# What Makes a Better Minibinder for the FlgD Ig-like Domain?

The target is the FlgD Ig-like domain-containing protein from a Nocardioidaceae bacterium.

Target sequence: MKQARPTKTPLAEPTGACTPTGVDMAIDVADAKAGDTNVATFELTSLDTVACTLSITPSTLVVKVTSGSDTVWSSDDCPDALFAKQIVVRADPASHYQFTWNGKRSSDGCQPVVGEITPGGYWVEAALIGGEPHKAYFDLT

Starting binder, the first reference: MKYSPEEAAELLEEVKEKGEEEELEVGKFRIVLMADGYFSVYGEDDDDLTAEEVKEMEEVGLEVAERLRERRR

A model of the two together, with the target as the first chain:
Amino acid sequence: MKQARPTKTPLAEPTGACTPTGVDMAIDVADAKAGDTNVATFELTSLDTVACTLSITPSTLVVKVTSGSDTVWSSDDCPDALFAKQIVVRADPASHYQFTWNGKRSSDGCQPVVGEITPGGYWVEAALIGGEPHKAYFDLT
Amino acid sequence: MKYSPEEAAELLEEVKEKGEEEELEVGKFRIVLMADGYFSVYGEDDDDLTAEEVKEMEEVGLEVAERLRERRR
Repeated sequence: MKQARPTKTPLAEPTGACTPTGVDMAIDVADAKAGDTNVATFELTSLDTVACTLSITPSTLVVKVTSGSDTVWSSDDCPDALFAKQIVVRADPASHYQFTWNGKRSSDGCQPVVGEITPGGYWVEAALIGGEPHKAYFDLT
Repeated sequence: MKYSPEEAAELLEEVKEKGEEEELEVGKFRIVLMADGYFSVYGEDDDDLTAEEVKEMEEVGLEVAERLRERRR
């Protein structure tokens, strides 16, 4: 008989919904390559409470990929790119949410756009509606 | 474990219709496959991952992405 896996120590239960300004977000973009699917991880922490519940949806979170003044991709164009889920956000430890970008330019209705995304410097930007934007630079190689 | 990252990438490449999600087990994580090449890797305890588990979750996503790149070349 296998030994039971130890359970994790219980964390504080959330006391209510997160406020958009009460959630901090750090963005980490993994090794990004032109023409490929790219992976970013959002690290979420609570600034106001020990724990709160955040509903991540296309209507509560906006994500963009930009280069200079060009918005290359937006979750407003492609809302189904955001996996909708509820997550508990704590002051400690941080919570994590994985975002992927298919490496392509978006347009309204998530229609295909002709043209290749070129290597270079890009930003991923994310904001909860009503909160502050957060962004991270990455090289697309 | 039902699926490898390579098998997940194969299924994602074969998804032809928008709107219907598929969910697979990959190691200790799950991956939701969405239309147009989008996916997200997650666990039951996304709010209670160790640093090592966060790295493992990222690595699953990176491996799926790399297999997608290899299949398109």

Every structure and outcome below is computed by a structural model, not measured, so treat each effect as likely but unverified.

## Trial 1: D36T

Binder residue D36 sits in a loop. What happens when this acidic side chain is exchanged for threonine, which is polar but uncharged?

Result: The swap comes out level with the reference in the prediction, so D36 stays. D36 only grazes the target's N102 and C110. T36 finds more to do: its side chain hydrogen-bonds to the backbone of the target's D80 and rests against that residue. Elsewhere, though, the binder's E53 loses its salt bridge with the target's K8, and D48 loses its packing there. The new polar contact may simply be offset by those losses.

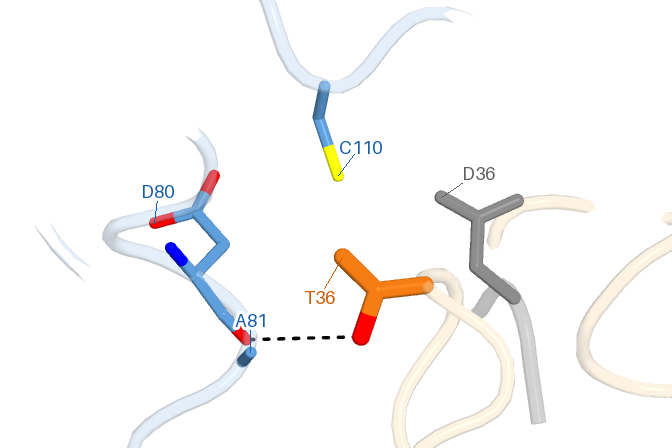
Close-up of D36T, with the old side chain in gray, the new one in orange and the target's D80, A81 and C110 in blue. Throughout, dashed lines are the polar contacts of just the one model drawn; the description keeps to bonds found in a majority of the models.

## Trial 2: L62F

L62 lies on the binder's second helix. Does a larger, aromatic side chain do better here?

Result: F62 comes out behind the reference in the prediction, and L62 is retained. The leucine nestles against the target's A30 and V39, two nonpolar residues. The phenylalanine has only glancing contact with A30, D31 and V39. Nearby, the binder's M57 also loses its backbone hydrogen bond to the target's Q98. The bulkier ring probably suits this small greasy patch less well than leucine does.

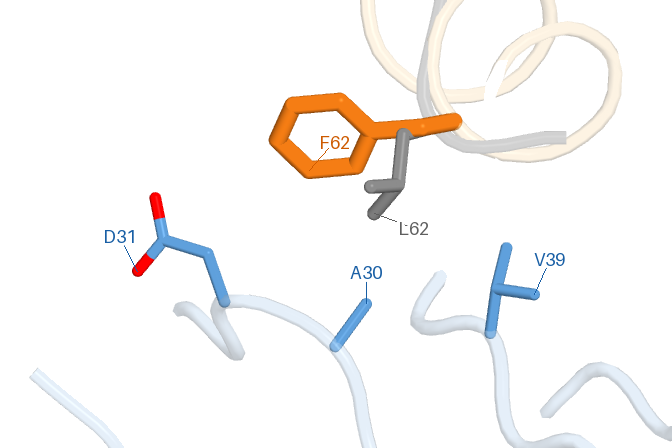
Close-up of L62F, with the target's A30, D31 and V39.

## Trial 3: A65Y

A65 is further along the same binder helix. What if this tiny side chain becomes a large aromatic one with a hydroxyl group?

Result: In the prediction, this swap comes out far behind the reference, which keeps A65. The alanine sits against the target's T37. With tyrosine in its place, the model cannot settle on a trustworthy arrangement, so no new contacts can be read from it. Size is the likeliest problem: tyrosine is much bulkier than alanine, and there may be no room for it.

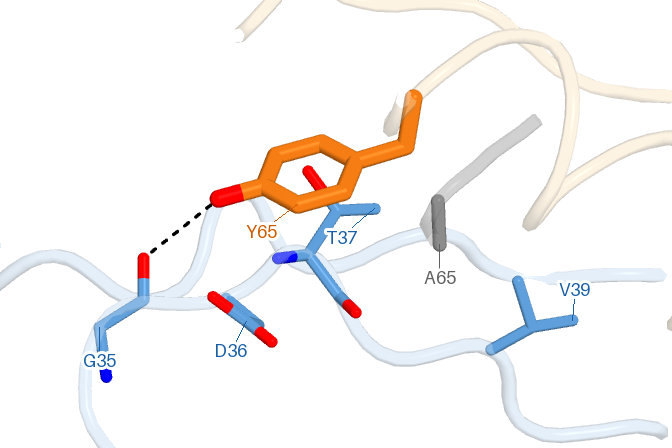
Close-up of A65Y, with the target's G35, D36, T37 and V39.

## Trial 4: F39Y

F39 belongs to the binder's third strand. The swap to tyrosine keeps the aromatic ring and adds a hydroxyl. Does that help, harm or make no difference?

Result: Y39 comes out ahead in the prediction and is carried forward, so the reference now contains Y39. Its own listed contacts are the same as before: both side chains lie against the target's T37 and T100, and the binder's backbone here hydrogen-bonds to T100 either way. Next door, the binder's Y38 trades contact with the target's W101 for contact with C78. The added polarity may suit the two threonines, but the contacts do not prove it.

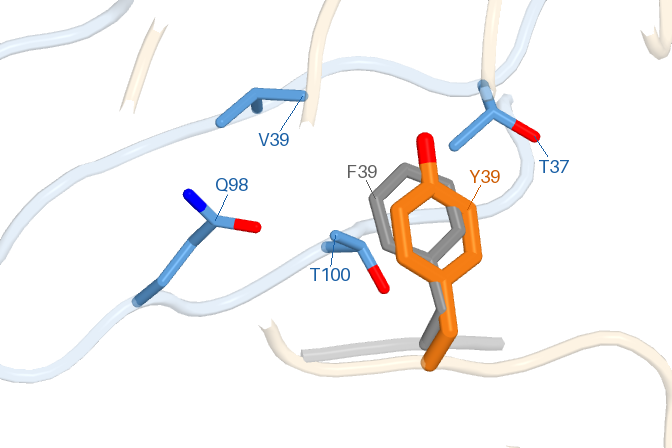
Close-up of F39Y, with the target's T37, V39, Q98 and T100.

## Trial 5: A35G

A35 is in the binder's second strand. What is the effect of removing its small side chain altogether?

Result: Nothing much changes: G35 comes out level with the reference in the prediction, and A35 stays. Neither residue has a steady contact with the target, which fits the flat outcome. There are shifts elsewhere, as the binder's D48 loses its contacts with the target's K8 and E66 comes near the like-charged D36 of the target, but they do not add up to a clear difference.

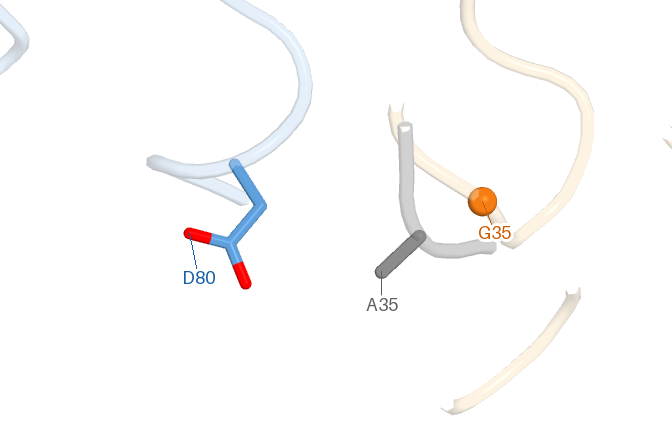
Close-up of A35G, with the target's D80.

## Trial 6: S40K

S40 is on the binder's third strand, beside Y39. Can a long, positively charged side chain replace this small polar one?

Result: K40 comes out far behind the reference in the prediction and is dropped. S40 touches the target's F83, and its side chain hydrogen-bonds to the backbone of the target's Q98. For K40 the model offers no reliable placement, so both contacts are lost from view. Lysine is far larger than serine and carries a charge, and either feature could be what this tight spot refuses.

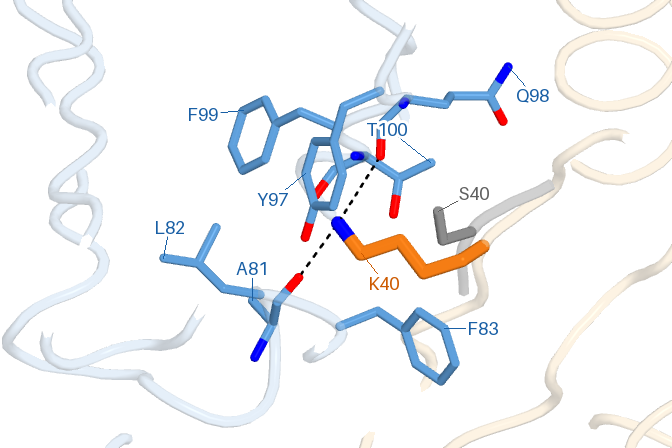
Close-up of S40K, with the target's A81, L82, F83, Y97, Q98, F99 and T100.

## Trial 7: E58D

E58 is on the binder's second helix. Aspartate carries the same negative charge on a shorter side chain. Does the length matter?

Result: The shorter acid comes out behind in the prediction, and E58 remains in the reference. E58 rests against the target's A30, while its charge lies close to the like charge of the target's D28. D58 loses the A30 contact and gains a hydrogen bond to the target's T41, yet the awkward closeness to D28 persists. With one contact lost and one gained, the interface does not clearly explain the drop.

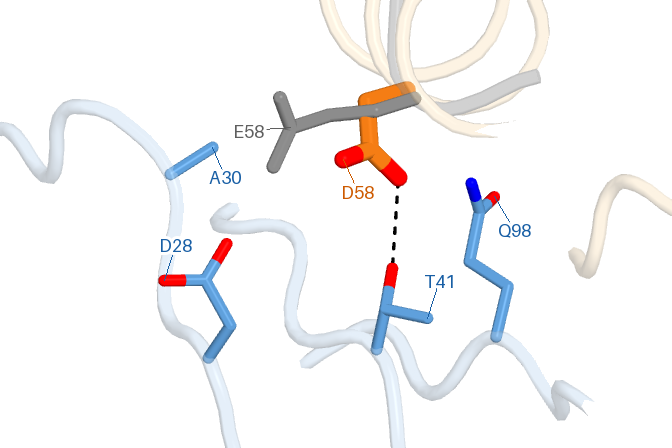
Close-up of E58D, with the target's D28, A30, T41 and Q98.

## Trial 8: L62R

Here is position 62 again, on the binder's second helix. What if leucine gives way to a long, positively charged arginine?

Result: R62 comes out behind the reference in the prediction, so L62 holds its place. The swap does win a salt bridge with the target's D31 and keeps contact with V39, but L62's contact with A30 disappears. Around it, the binder's E58 moves from A30 to T41, and D48 loses its backbone hydrogen bond to the target's K8. A charged side chain is probably a poorer match than leucine for a largely nonpolar patch, even with an acidic partner in reach.

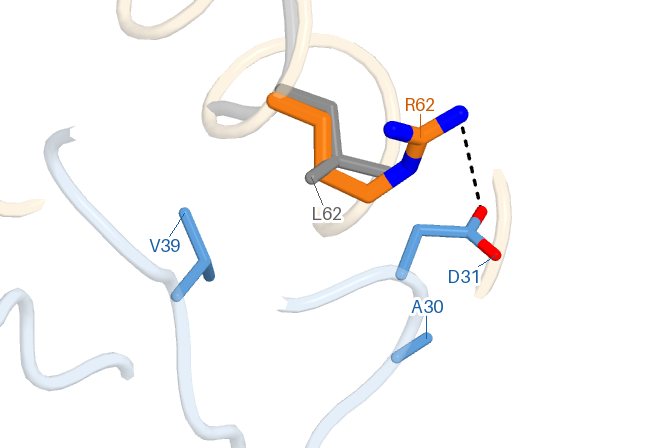
Close-up of L62R, with the target's A30, D31 and V39.

## Trial 9: S40A

Position 40 returns, on the binder's third strand. Alanine is about as small as serine but has no hydroxyl. Is small size enough?

Result: Not in the prediction, where A40 comes out behind the reference; S40 is kept. Contact with the target's F83 survives the swap, but the side-chain hydrogen bond to the backbone of the target's Q98 is gone. That missing polar contact is the likely cost, since alanine cannot make it.

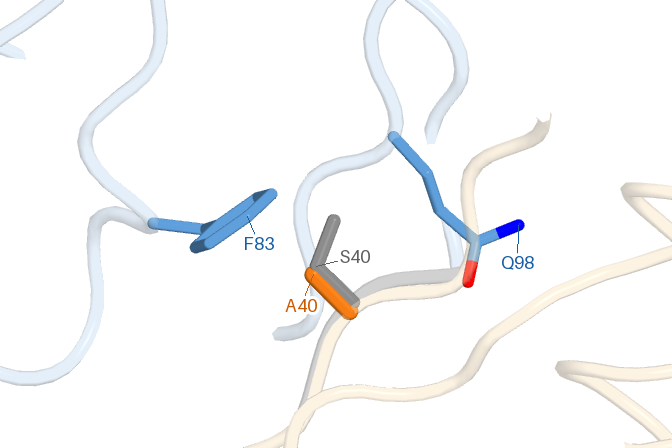
Close-up of S40A, with the target's F83 and Q98.

## Trial 10: G61F

G61 is on the binder's second helix and has no side chain. What does a large aromatic group do there?

Result: F61 comes out far behind the reference in the prediction, which therefore keeps G61. The glycine lies close to the target's V39 and Q98 with only slight contact. Once phenylalanine is introduced, the model gives no dependable position for it. The likely reason is bulk, added where the two proteins already come close together.

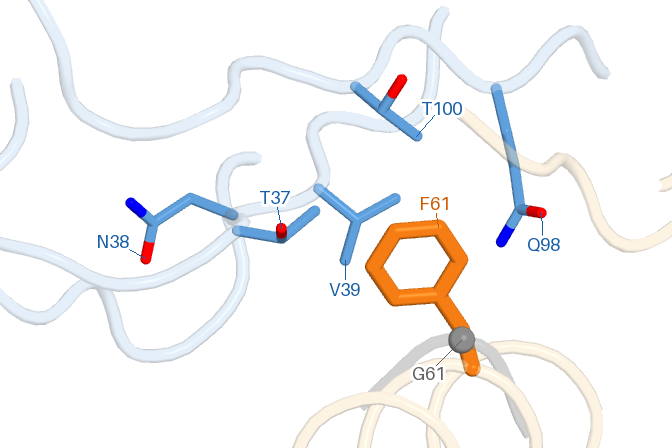
Close-up of G61F, with the target's T37, N38, V39, Q98 and T100.

## Trial 11: V54L

V54 is near the start of the binder's second helix. Leucine is also nonpolar, only slightly larger. Is the exchange a safe one?

Result: Far from it in the prediction: L54 comes out far behind, and V54 stays in the reference. Both side chains sit against the target's H96, so the direct contact looks unchanged. Elsewhere, the binder's D47 loses its contact with the target's V88, and E66 comes near the like-charged D36 of the target. These changes seem too modest to account for so large a drop, which remains unexplained.

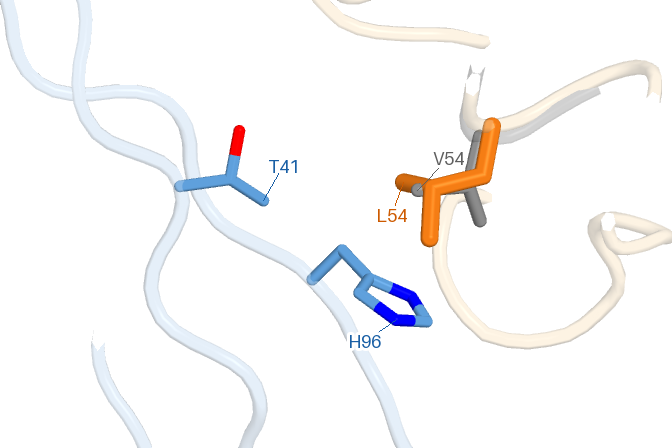
Close-up of V54L, with the target's T41 and H96.

## Trial 12: A35V

Position 35 comes up once more, in the binder's second strand. Does a larger nonpolar side chain put it to use?

Result: V35 comes out level with the reference in the prediction, and A35 is retained. Unlike alanine, the valine does reach the target, where it lies against D80. A nonpolar group beside an acidic residue is not an obvious partnership, which may be why the extra contact brings no visible benefit.

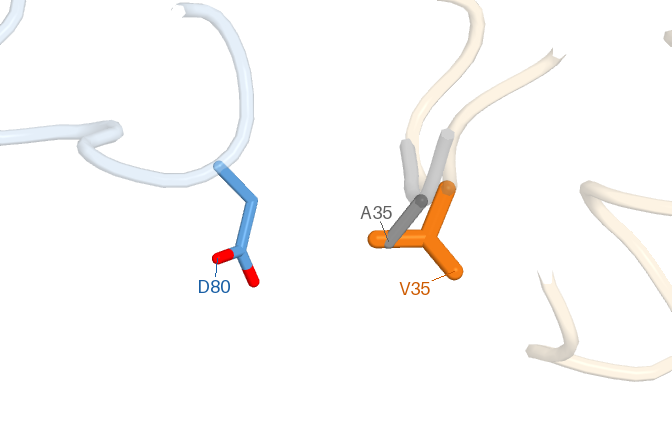
Close-up of A35V, with the target's D80.

## Trial 13: M34P

M34 is also in the binder's second strand. What follows when its long, flexible side chain is replaced by compact, rigid proline?

Result: The proline comes out far behind the reference in the prediction, and M34 stays. M34 lies against the target's F83, a nonpolar side chain meeting an aromatic one. P34 loses that contact and merely brushes D80. Contacts made by the binder's D36, Y38 and D48 with the target's C110, C78 and K8 also vanish. Loss of the greasy contact with F83 probably contributes.

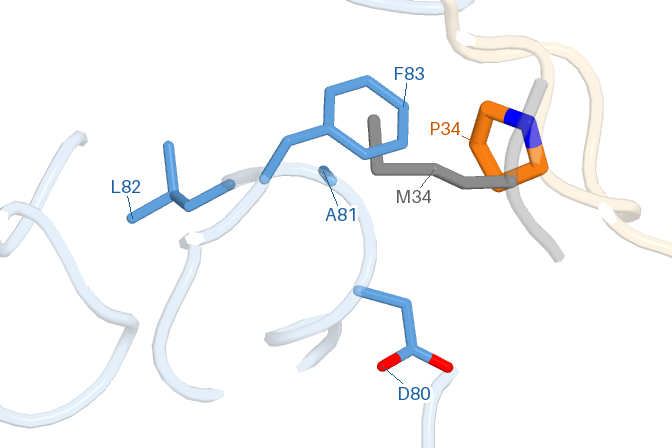
Close-up of M34P, with the target's D80, A81, L82 and F83.

## Trial 14: R69E

R69 lies towards the end of the binder's second helix. This swap reverses its charge from positive to negative. How much does that matter?

Result: Surprisingly little, as E69 comes out level with the reference in the prediction; R69 is kept. R69 forms a salt bridge with the target's D36, whereas E69 rests against the same residue with two like charges close together. The binder's E58 also loses contact with the target's A30. On charge alone a drop would be expected, so this salt bridge probably contributes little to the predicted binding.

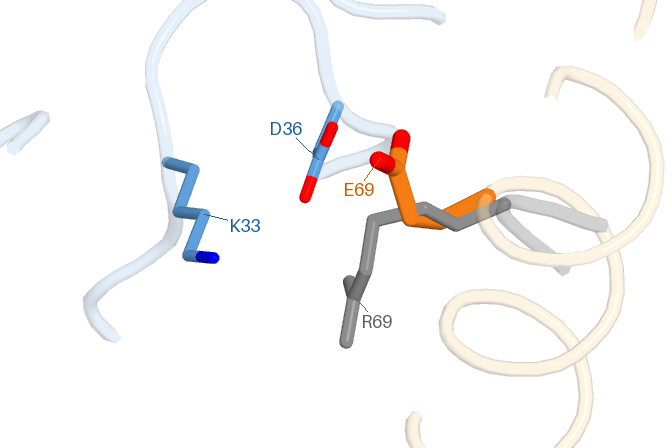
Close-up of R69E, with the target's K33 and D36.

## Trial 15: G61V

Position 61 is back, on the binder's second helix. Valine is much smaller than phenylalanine. Can it be accommodated?

Result: V61 comes out far behind in the prediction, and the reference holds on to G61. Again the glycine's slight contact with the target's V39 and Q98 gives way to a side chain the model cannot place with confidence. Since a modest side chain fares as badly as a large one, there may be little space here for any side chain.

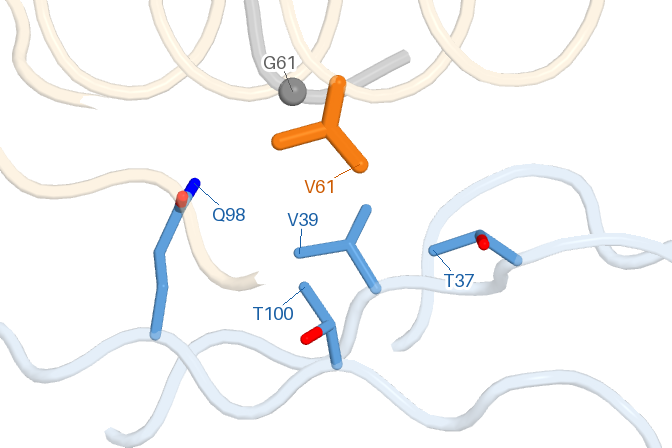
Close-up of G61V, with the target's T37, V39, Q98 and T100.

## Trial 16: Y39Q

The reference now has Y39 in the binder's third strand. Glutamine is polar too, but has no ring. Is polarity what counts?

Result: Q39 comes out far behind the reference in the prediction, so Y39 remains. The tyrosine's contacts with the target's T37 and T100, and the backbone hydrogen bond to T100, are replaced by an arrangement too uncertain to interpret. As phenylalanine and tyrosine are both modelled well here, the aromatic ring is probably the feature that matters most.

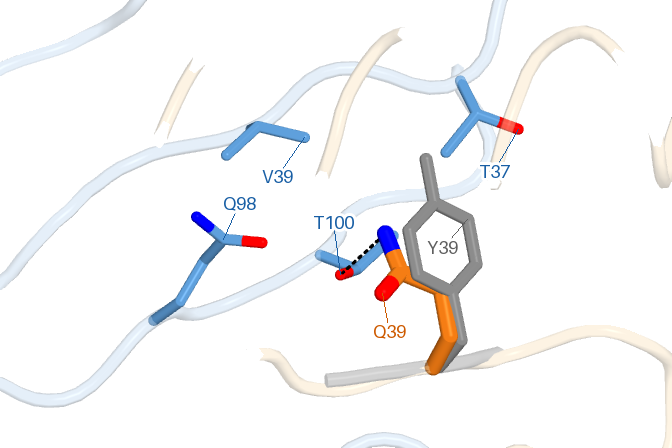
Close-up of Y39Q, with the target's T37, V39, Q98 and T100.

## Trial 17: E22V

E22 is in the binder's first strand. What happens when this charged side chain becomes a nonpolar one?

Result: V22 comes out far ahead in the prediction and joins Y39 in the reference. Yet neither E22 nor V22 has a steady contact with the target. The changes appear elsewhere in the binder: the backbones of G19 and D36 gain hydrogen bonds to the target's D80 and N102, and E21 now sits against F83. Some contacts of D36, Y38 and E58 are lost. Any benefit is presumably indirect, and the contacts do not show how it arises.

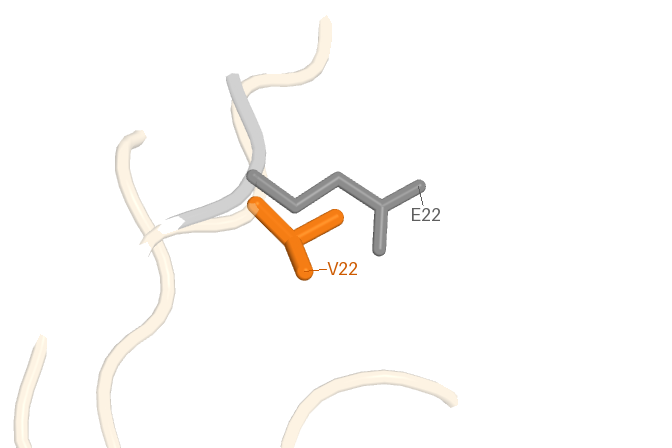
Close-up of E22V, where no target residue is close enough to be drawn.

## Trial 18: D47L

D47 is in a binder loop. What if its negative charge is traded for a greasy leucine?

Result: The leucine comes out behind the reference in the prediction, and D47 stays. D47 touches the target's V88 and forms both a salt bridge and a backbone hydrogen bond with R90. L47 keeps V88 and adds S95, but both links to R90 go. The neighbouring D46 and D48 lose contacts as well. Losing the charge that pairs with R90 is a likely part of the cost.

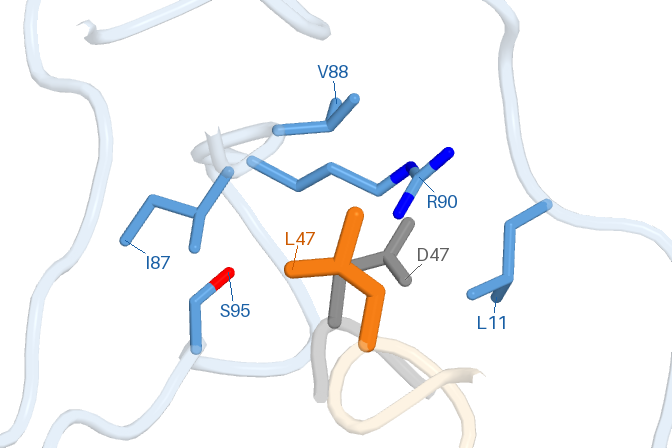
Close-up of D47L, with the target's L11, I87, V88, R90 and S95.

## The final design

The best design is the starting binder with two swaps, F39Y and E22V. It comes out far ahead of the start in the prediction, with a confidently modelled interface.

Final binder sequence: MKYSPEEAAELLEEVKEKGEEVELEVGKFRIVLMADGYYSVYGEDDDDLTAEEVKEMEEVGLEVAERLRERRR

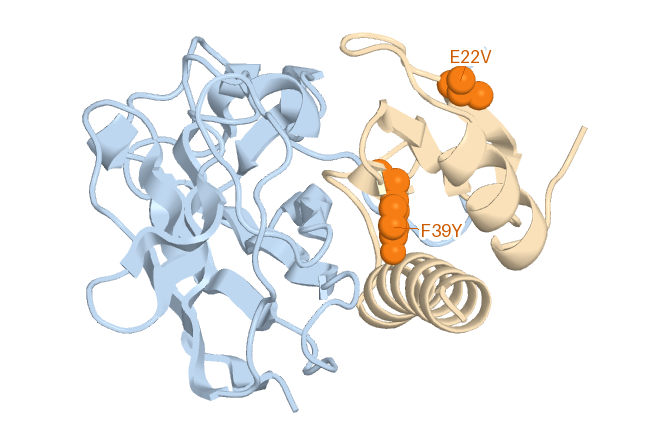
The whole final complex, with the target in pale blue, the binder in pale orange and the side chains that differ from the start as orange spheres.

## What this target wants from a binder

The predictions favor a third strand with an aromatic residue at 39, facing the target's T37 and T100: tyrosine does better than phenylalanine, and glutamine fails. Beside it, position 40 favors a side chain that is both small and able to hydrogen-bond to the backbone of Q98. In the second strand, M34 beats proline against F83.

On the second helix, space seems scarce. Glycine is favored at 61, and alanine at 65 over the one bulky alternative tried. Leucine at 62 does better than either a larger ring or a positive charge. V54 and E58 also beat their close relatives, for reasons the contacts leave open.

In the loop, an acid at 47 is favored opposite the target's R90. Positions 35, 36 and 69 tolerate the swaps tried, so they look like poor places to seek large gains. Position 22 warns against judging by contacts alone, since valine there is strongly favored without touching the target.

Other residues, including Y38, V41, Y42 and D46, make modelled contacts but are never swapped, so their importance is untested. Above all, the predictions advise against adding bulk where the helix or third strand lies close to the target, and against giving up the polar contacts with Q98 and R90.